Designing a minibinder against a cupin

The starting design is a 64-residue minibinder set against a cupin from Pseudomonadota. Its second strand lies beside a target strand, while its helix and the following loop gather around a neighbouring target loop. All structures and effects on binding described here come from computer modelling, not from measurement.

Target sequence: MDSTTEKADFPTAVSDTADLMAKLAYATPETAPLVPGRRTFFKYRDLGVTDATNGRMRAQLTIATGEMQQTGWHYHLCESQFIFTLRGWVDLVFEDGRHIRVSAGESLHIPGGLKHNELAISEDFELLEVSVPAKMGTVACEPPERFVAQGQLRNDRH

Starting binder sequence: MKYRVTLSYNDHSNDEEIEAETPEQAREIVKEALKYADPDGDDNAGTLITVTNEEGEELLRELL

The two are predicted to dock like this:
């Protein structure tokens, strides 16, 4: 008899309540820290999910604090990145040439490995960003071939 | 206590007021956030982190 026939990856109703409540993450502007990053046009508000999930998921607010230059062509080392625009908009272009503006109330899932470039944001831009796992790597890359022949944006990172 | 934590990289800087019990704790709050919040990954080589008090006195610095 295989003693591991039931997956024990998920808590059940018989789990210790105190352990489960310790993983409840409730965030407000007063309790969620606003932190700087290396991108001077953004600051971040951590929503407590990285700690609550022991690094399995990240959720944060990304808040415009300055004029954005394009991010440059890149892809992420992650399973999934999900964004939901709370205010304003962000413009993206993908390796297949599609240009998408994600405006307030709209969402976008970007799988790991998909080459993309954030071209611009509105001045009031704010979004919810979720990633799986919480640690999301970023790899700079050259513009896809379709953009190079037309003198498209070069990969300029700050 | 309130500390100002500043990140400096390639002639750019970004800073924020951080509530913490010690300047070391304020530094660690921002360092942990860099691993997760900043989409440029966890490679922060060449980034200087400094912590100042409300009077502007530098309490610690670390090159990452």
């Amino acid at each position: 008899m295989d003693s591991t026939t039931e997956k024990a990856d998920f808590p059940t109703a018989v789990s210790d309540t105190a352990d489960l409540m310790a993983k409840l993450a409730y965030a407000t502007p007063e309790t969620a820290p606003l932190v700087p990053g290396r991108r001077t046009f953004f600051k971040y508000r951590d929503l407590g999910v990285t700690d609550a999930t022991n690094g399995r998921m990240r959720a944060q607010l990304t808040i415009a604090t300055g004029e954005m230059q394009q991010t440059g062509w890149h892809y992420h080392l992650c399973e999934s990145q999900f964004i939901f625009t709370l205010r304003g908009w962000v413009d993206l272009v993908f390796e297949d040439g599609r240009h998408i503006r994600v405006s307030a109330g709209e969402s976008l899932h970007i799988p790991g490995g998909l080459k993309h470039n954030e071209l611009a944001i509105s001045e009031d831009f704010e979004l919810l960003e979720v990633s799986v796992p919480a640690k999301m790597g970023t790899v700079a890359c050259e513009p896809p071939e379709r953009f190079v022949a037309q003198g498209q944006l070069r990969n300029d990172r700050h | 206590m309130k500390y100002r934590v500043t990140l400096s990289y390639n002639d750019h800087s970004n800073d924020e007021e951080i509530e913490a019990e010690t300047p070391e704790q304020a530094r660690e709050i921002v360092k942990e956030a860099l691993k997760y919040a900043d989409p440029d990954g966890d490679d922060n080589a060449g980034t200087l982190i400094t912590v100042t008090n409300e009077e502007g006195e530098e309490l610690l610095r670390e090159l990452l």

The target loop from Leu34 to Thr40 is the centre of the site. Binder Leu7, Asn14, Glu16 and Val30 surround target Pro36, while binder Tyr9 and Thr47 meet target Arg38. Farther along, binder Tyr36 rests against target Thr50, and binder Asp40 pairs with target Arg39. Each round applies changes to the best binder so far, called the reference.

Problem: Round 1 makes the change L7K in the first strand, where Leu7 lies against target Pro36 and Gly37. How does lysine fare there?

Solution: Predicted affinity decreases, and the starting design remains the reference. The variant cannot be placed reliably on the target. A likely reason is that a charged side chain is costly to shield from water beside a nonpolar proline ring.

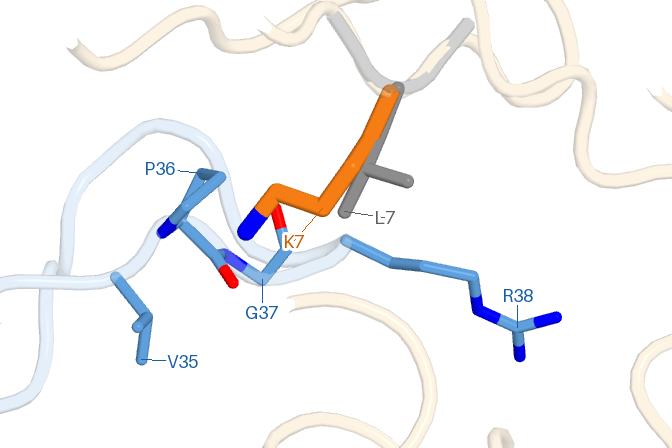
L7K is overlaid on the earlier pose near target Pro36 and Gly37, with the old side chain gray, the new one orange and target residues blue. The close-ups each come from a single predicted structure, whose polar contacts are dashed; only those that persist from model to model count as bonds in the text.

Problem: Round 2 brings P39E/N44Y into the binder loop. Pro39 touches target Arg39 and hydrogen-bonds through its backbone to target Thr138, while Asn44 only grazes target Arg38. What is the effect?

Solution: The pair is expected to enhance affinity, and the variant becomes the reference. Glu39 settles against target Gly37, Arg38, Arg39 and Tyr44, hydrogen-bonding to that tyrosine and to the backbone of both arginines. The binder's new Tyr44 leans on target Arg38. A carboxylate is well suited to backbone NH groups, which may explain the gain, though neither change is tested alone.

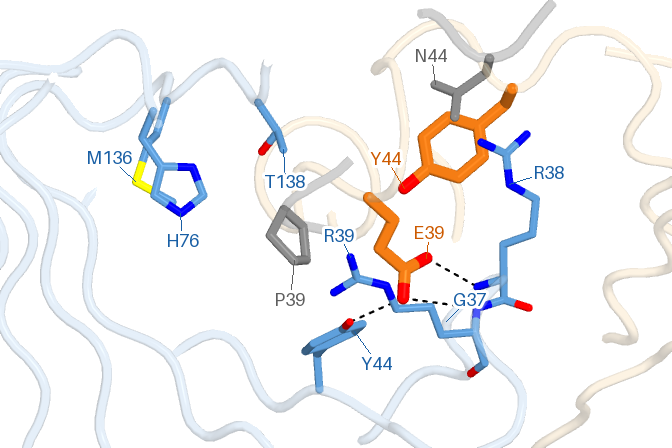
P39E/N44Y is shown with target Gly37, Arg38, Arg39 and Tyr44.

Problem: Round 3 tries N14W/D38R. Asn14, in the second strand, touches target Pro36 and Thr40 and hydrogen-bonds to the target backbone at Gly37, Arg39 and Phe42. Asp38, in the binder loop, contacts target Met136 and hydrogen-bonds to target Thr138. What do larger side chains do?

Solution: Predicted binding is much weaker, so the reference stays. No dependable bound arrangement emerges. Tryptophan probably cannot reproduce the compact hydrogen bonding of asparagine, but the arginine may share the blame.

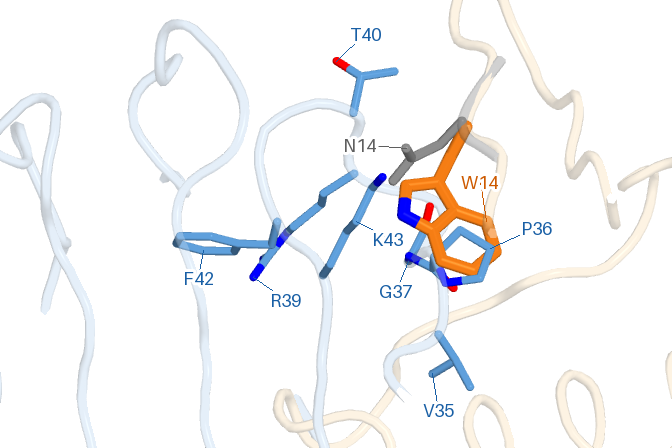
N14W is overlaid on the earlier pose among target Pro36, Gly37, Arg39, Thr40 and Phe42.

Problem: Round 4 tests D38A/E39K. Binder Asp38 meets target Met136 and Thr138, and binder Glu39 hydrogen-bonds to target Arg38, Arg39 and Tyr44. What follows from replacing both acids?

Solution: The combination is computed to be unfavorable and is dropped. Ala38 still reaches target Met136 and Thr138. Lys39 forms salt bridges with target Glu118 and Glu129, while binder Asp40 takes over the bonds to the target loop backbone and binder Thr47 loses its hydrogen bond to target Arg38. The new salt bridges apparently do not repay the rearrangement.

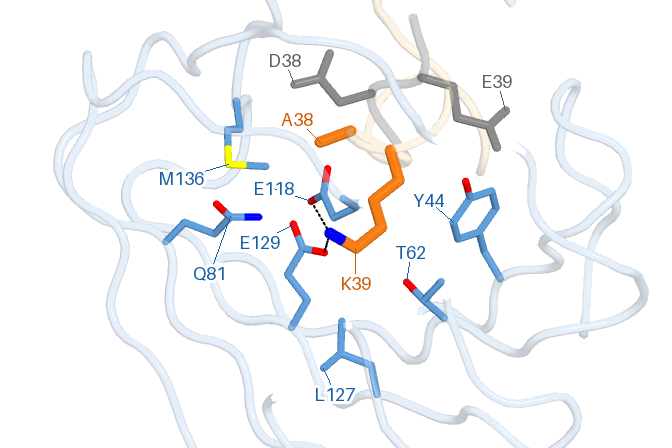
D38A/E39K is shown near target Tyr44, Glu118, Glu129 and Met136, with the old binder overlaid on the new pose.

Problem: Round 5 introduces N14L/E39P. Binder Asn14 and Glu39 both hydrogen-bond to the backbone of the central target loop. How do leucine and the original proline compare?

Solution: This is a far poorer predicted binder, and it is set aside. Its position on the target is uncertain. Neither new side chain can form hydrogen bonds. Since the starting design docks with Pro39, suspicion falls on Leu14, although the two effects are not separated.

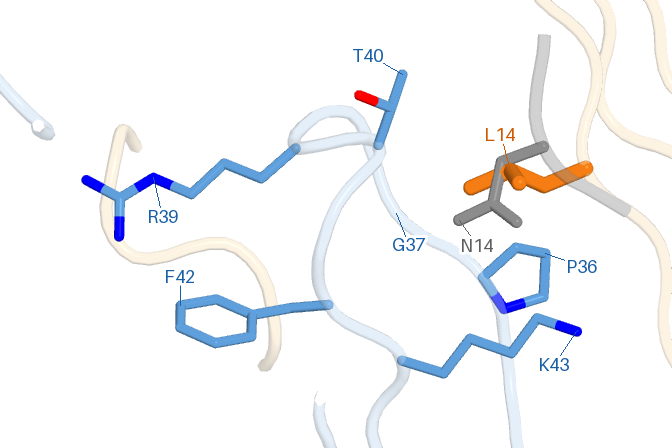
N14L appears beside target Pro36, Gly37, Arg39, Thr40 and Phe42.

Problem: Round 6 combines V30W/D38R. Val30, in the binder helix, sits against target Val35 and Pro36, and binder Asp38 against target Met136 and Thr138. Which way does the prediction move?

Solution: Predicted affinity decreases sharply, leaving the reference in place. The modelling finds no trustworthy complex. Tryptophan may crowd the target loop, or arginine may fit badly at binder position 38. Both variants containing D38R fare very poorly, but each carries another change.

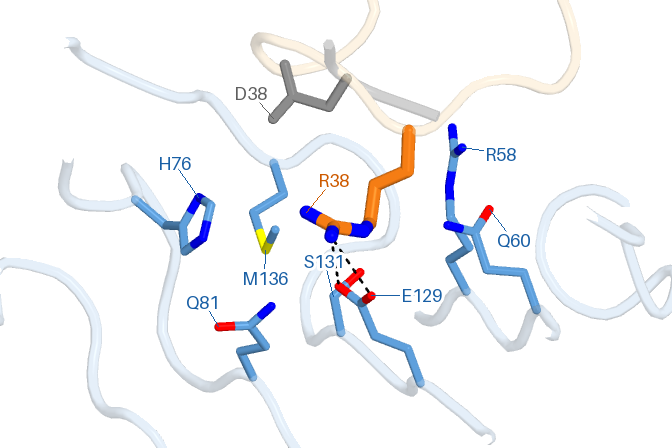
D38R is drawn with target Arg58, Gln60, Glu129 and Met136.

Problem: Round 7 applies D38Y/D42N to the binder loop. Asp38 touches target Met136 and hydrogen-bonds to target Thr138, while Asp42 only skims that stretch. What is the result?

Solution: These changes are expected to reduce affinity and are not kept. Tyr38 contacts target His76 and Met136, and Asn42 bonds to the backbone of that methionine. However, the bond to target Thr138 is gone, and binder Tyr36 leaves target Ala134. Those losses, or the removal of negative charge near an arginine-bearing loop, may outweigh the additions.

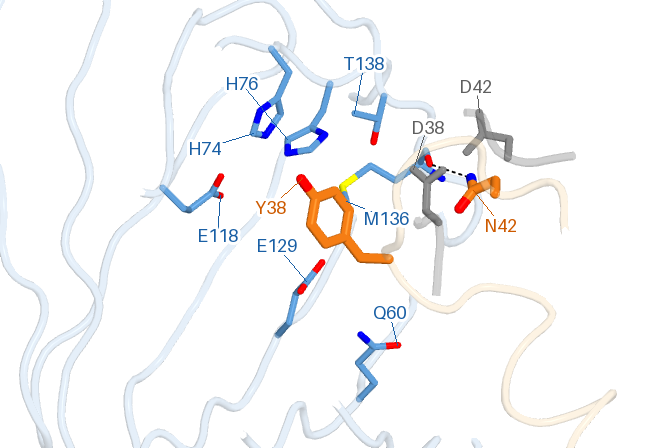
D38Y/D42N is shown with target His76, Met136 and Thr138.

Problem: Round 8 makes the single change A37I. Ala37, just past the binder helix, touches target Tyr44. How does isoleucine do in its place?

Solution: Predicted affinity increases greatly, and A37I joins the reference. Ile37 spans target Tyr44, Asp46 and Gln60. Neighbouring binder Tyr36 trades target Arg58 for target Asp46 and Asp51, and binder Glu32 no longer lies close to the like-charged Asp51. The branched side chain probably fills space that alanine leaves empty and adjusts how the helix end sits.

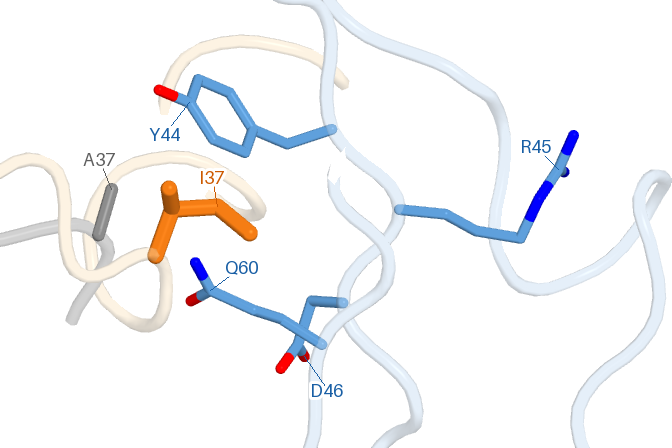
A37I appears with target Tyr44, Asp46 and Gln60.

Problem: Round 9 tests Y36N. Tyr36, at the end of the binder helix, lies on target Asp46, Thr50 and Asp51 and hydrogen-bonds to the last. What happens without the ring?

Solution: Predicted affinity is about the same, so the reference keeps tyrosine. Asn36 hydrogen-bonds to both target aspartates and, through its backbone, to target Thr50. These polar bonds seem to make up for the lost aromatic surface.

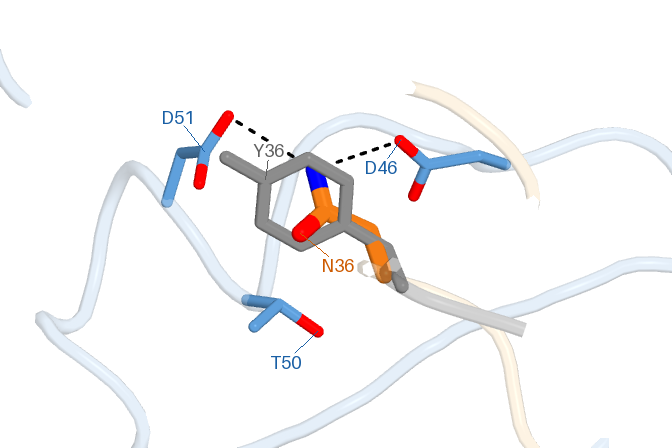
Y36N is drawn beside target Asp46, Thr50 and Asp51.

Problem: Round 10 pairs N14G/Y36Q. Binder Asn14 bonds to the target backbone at Gly37, Arg39 and Phe42, while binder Tyr36 covers target Asp46, Thr50 and Asp51. How does this variant compare?

Solution: It is computed to be strongly unfavorable and is discarded. There is no reliable pose from which to read contacts. Glycine removes the hydrogen-bonding side chain and tends to loosen a strand. Because binder position 36 tolerates another amide, N14G is the likelier cause, though glutamine is not cleared.

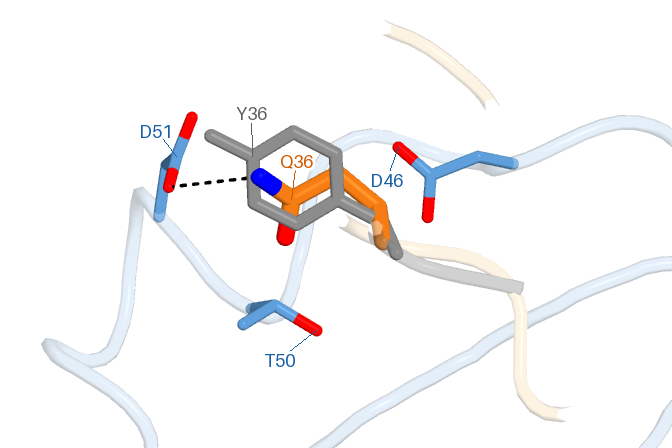
Y36Q is shown near target Asp46, Thr50 and Asp51.

Problem: Round 11 tries E16G in the second strand. Glu16 lies along target Leu34 and Pro36 and forms a salt bridge with target Lys43. What does removing the side chain do?

Solution: Predicted binding is weaker, and Glu16 stays. Gly16 makes only faint contact with target Pro36 and Lys43, and binder Asn14 and Val30 also lose touch with that proline. Glutamate probably supplies both a charge pair and support for the surrounding fit.

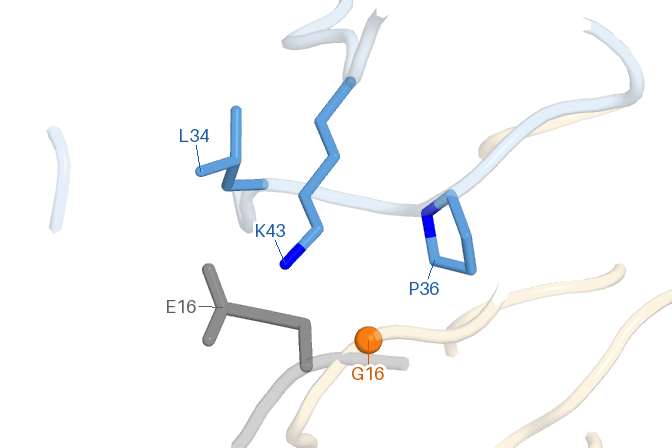
E16G appears with target Leu34, Pro36 and Lys43.

Problem: Round 12 makes E32K in the helix, where Glu32 has no lasting contact with the target. Does reversing its charge matter?

Solution: Predicted binding is essentially unchanged, and the change is not adopted. Lys32 finds no steady partner either, which plausibly explains the result. Binder Ile37 loses contact with target Gln60 at no evident cost.

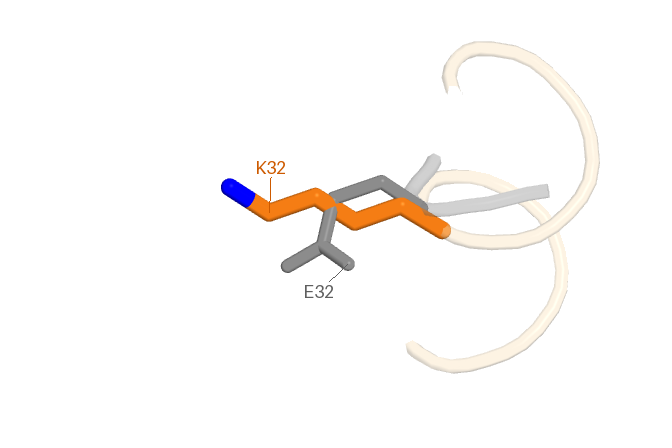
E32K is shown with no target residue near enough to draw.

Problem: Round 13 tests E16L. Binder Glu16 again starts against target Leu34 and Pro36, paired with target Lys43. How does a hydrophobic replacement fare?

Solution: The change is expected to reduce affinity greatly and is rejected. Leu16 merely brushes target Pro33 through Pro36. Some contacts appear elsewhere, but binder Leu7 loses target Gly37, and binder Asn14 loses target Thr40 and its bond to target Arg39. Glycine and leucine both forfeit the salt bridge, and leucine may do more harm by also shifting the binder along the loop.

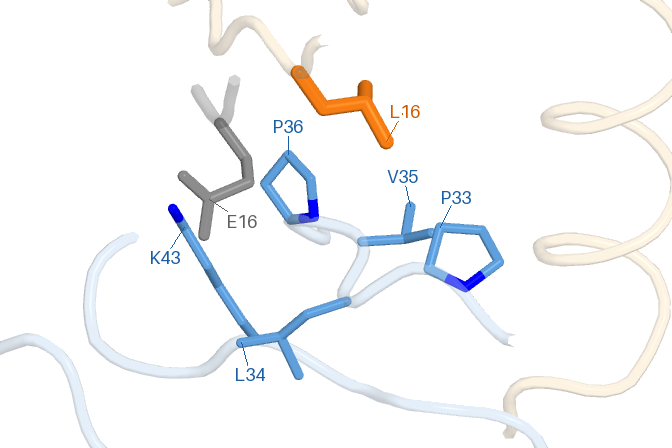
E16L is drawn with target Pro33, Leu34, Val35, Pro36 and Lys43.

Problem: Round 14 applies E32K/Y36N. Binder Glu32 has no steady partner, and binder Tyr36 contacts target Asp46, Thr50 and Asp51. What do the changes do together?

Solution: The variant is a better predicted binder and becomes the reference. Asn36 makes the same hydrogen bonds as in round 9, and Lys32 now forms a salt bridge with target Asp51. Each change is neutral alone, so the gain belongs to the combination. Perhaps replacing the bulky tyrosine gives lysine access to the aspartate.

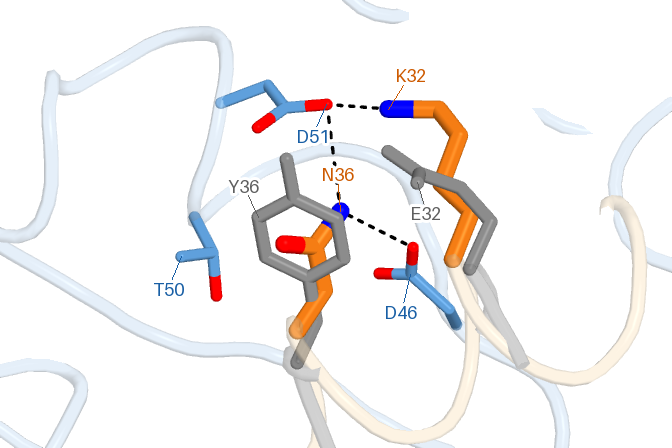
E32K/Y36N is shown with target Asp46, Thr50 and Asp51.

Problem: Round 15 introduces Y9D/G41R. Tyr9, in the first strand, rests on target Arg38, and Gly41, in the binder loop, lightly touches target Met136. What comes of adding these charges?

Solution: Predicted affinity decreases, and neither change is carried forward. Asp9 gains a salt bridge with target Arg38, but binder Asp42 loses its own, and Arg41 puts positive charge near the same arginine. The net effect is probably one salt bridge exchanged for another, plus repulsion.

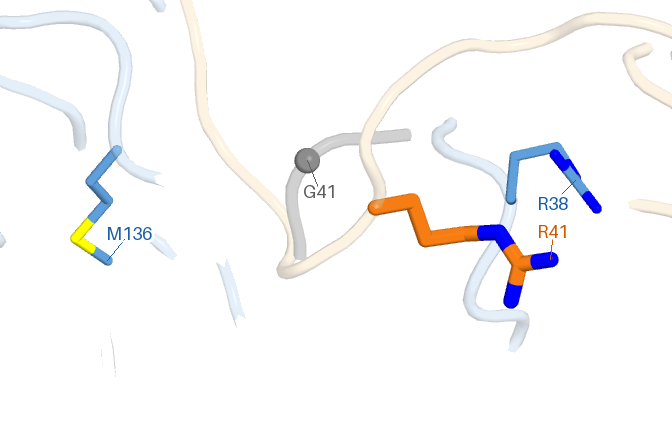
G41R appears near target Arg38 and Met136.

Problem: Round 16 tries I37V/E39R. Binder Ile37 covers target Tyr44, Asp46 and Gln60, and binder Glu39 bonds to target Tyr44 and the loop backbone. How does the prediction respond?

Solution: The pair is computed to be unfavorable, so the reference holds. Val37 keeps the same partners, but the new arginine loses the glutamate's hydrogen bonds and sits near the like-charged target Arg39. Binder Thr47 also loses its bond to target Arg38. The contacts point toward E39R, without excluding a cost from the smaller valine.

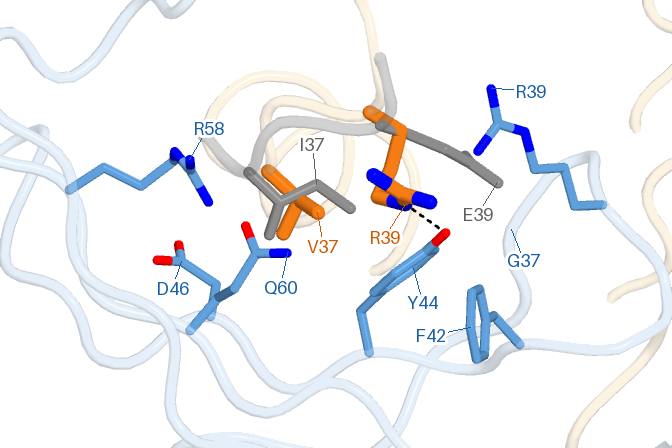
I37V/E39R is drawn with target Arg39, Tyr44, Asp46 and Gln60.

Problem: Round 17 makes Y9F, where binder Tyr9 lies against target Arg38. Does the hydroxyl matter?

Solution: Predicted affinity stays about level, and tyrosine is retained. Phe9 still meets target Arg38 and also touches target Thr40, suggesting that the ring provides the useful contact.

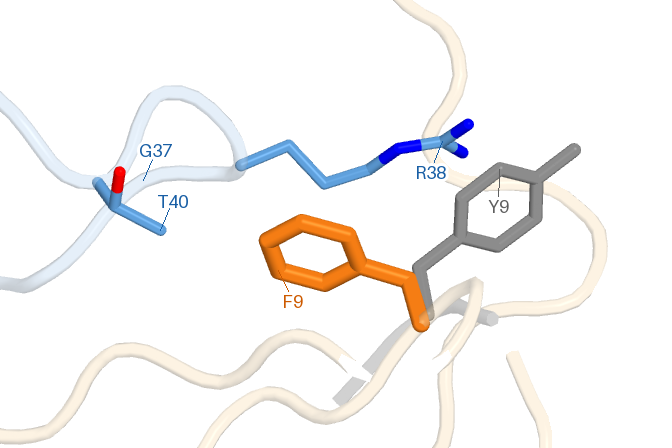
Y9F is shown beside target Gly37, Arg38 and Thr40.

The best design overall is the reference from round 14. It carries E32K/Y36N/A37I/P39E/N44Y and is a far better predicted binder than the start, with a confidently modelled interface.

Final binder sequence: MKYRVTLSYNDHSNDEEIEAETPEQAREIVKKALKNIDEDGDDYAGTLITVTNEEGEELLRELL

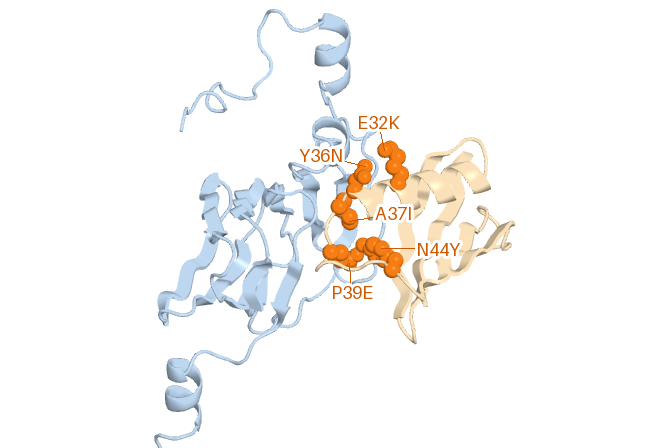
The final complex is shown with the target pale blue, the binder pale orange and the side chains that differ from the start as orange spheres.

The predictions favor a binder that holds the backbone of the central target loop with polar side chains, namely asparagine at binder position 14 and glutamate at 39. Around them, they favor nonpolar binder Leu7 and Val30 against target Pro36, binder Glu16 paired with target Lys43, and an aromatic ring at binder position 9, and possibly 44, against target Arg38. The clearest single gain comes from isoleucine at binder position 37, over target Tyr44, Asp46 and Gln60. The target's acidic Asp46 and Asp51 are best met by binder Asn36 and Lys32 together.

The predictions disfavor lysine at binder position 7 and glycine or leucine at 16. With less certainty, since these changes come in pairs, they also disfavor replacing binder Asn14 or Asp38, placing tryptophan at 30, and adding positive charge at 38, 39 or 41 in the binder loop.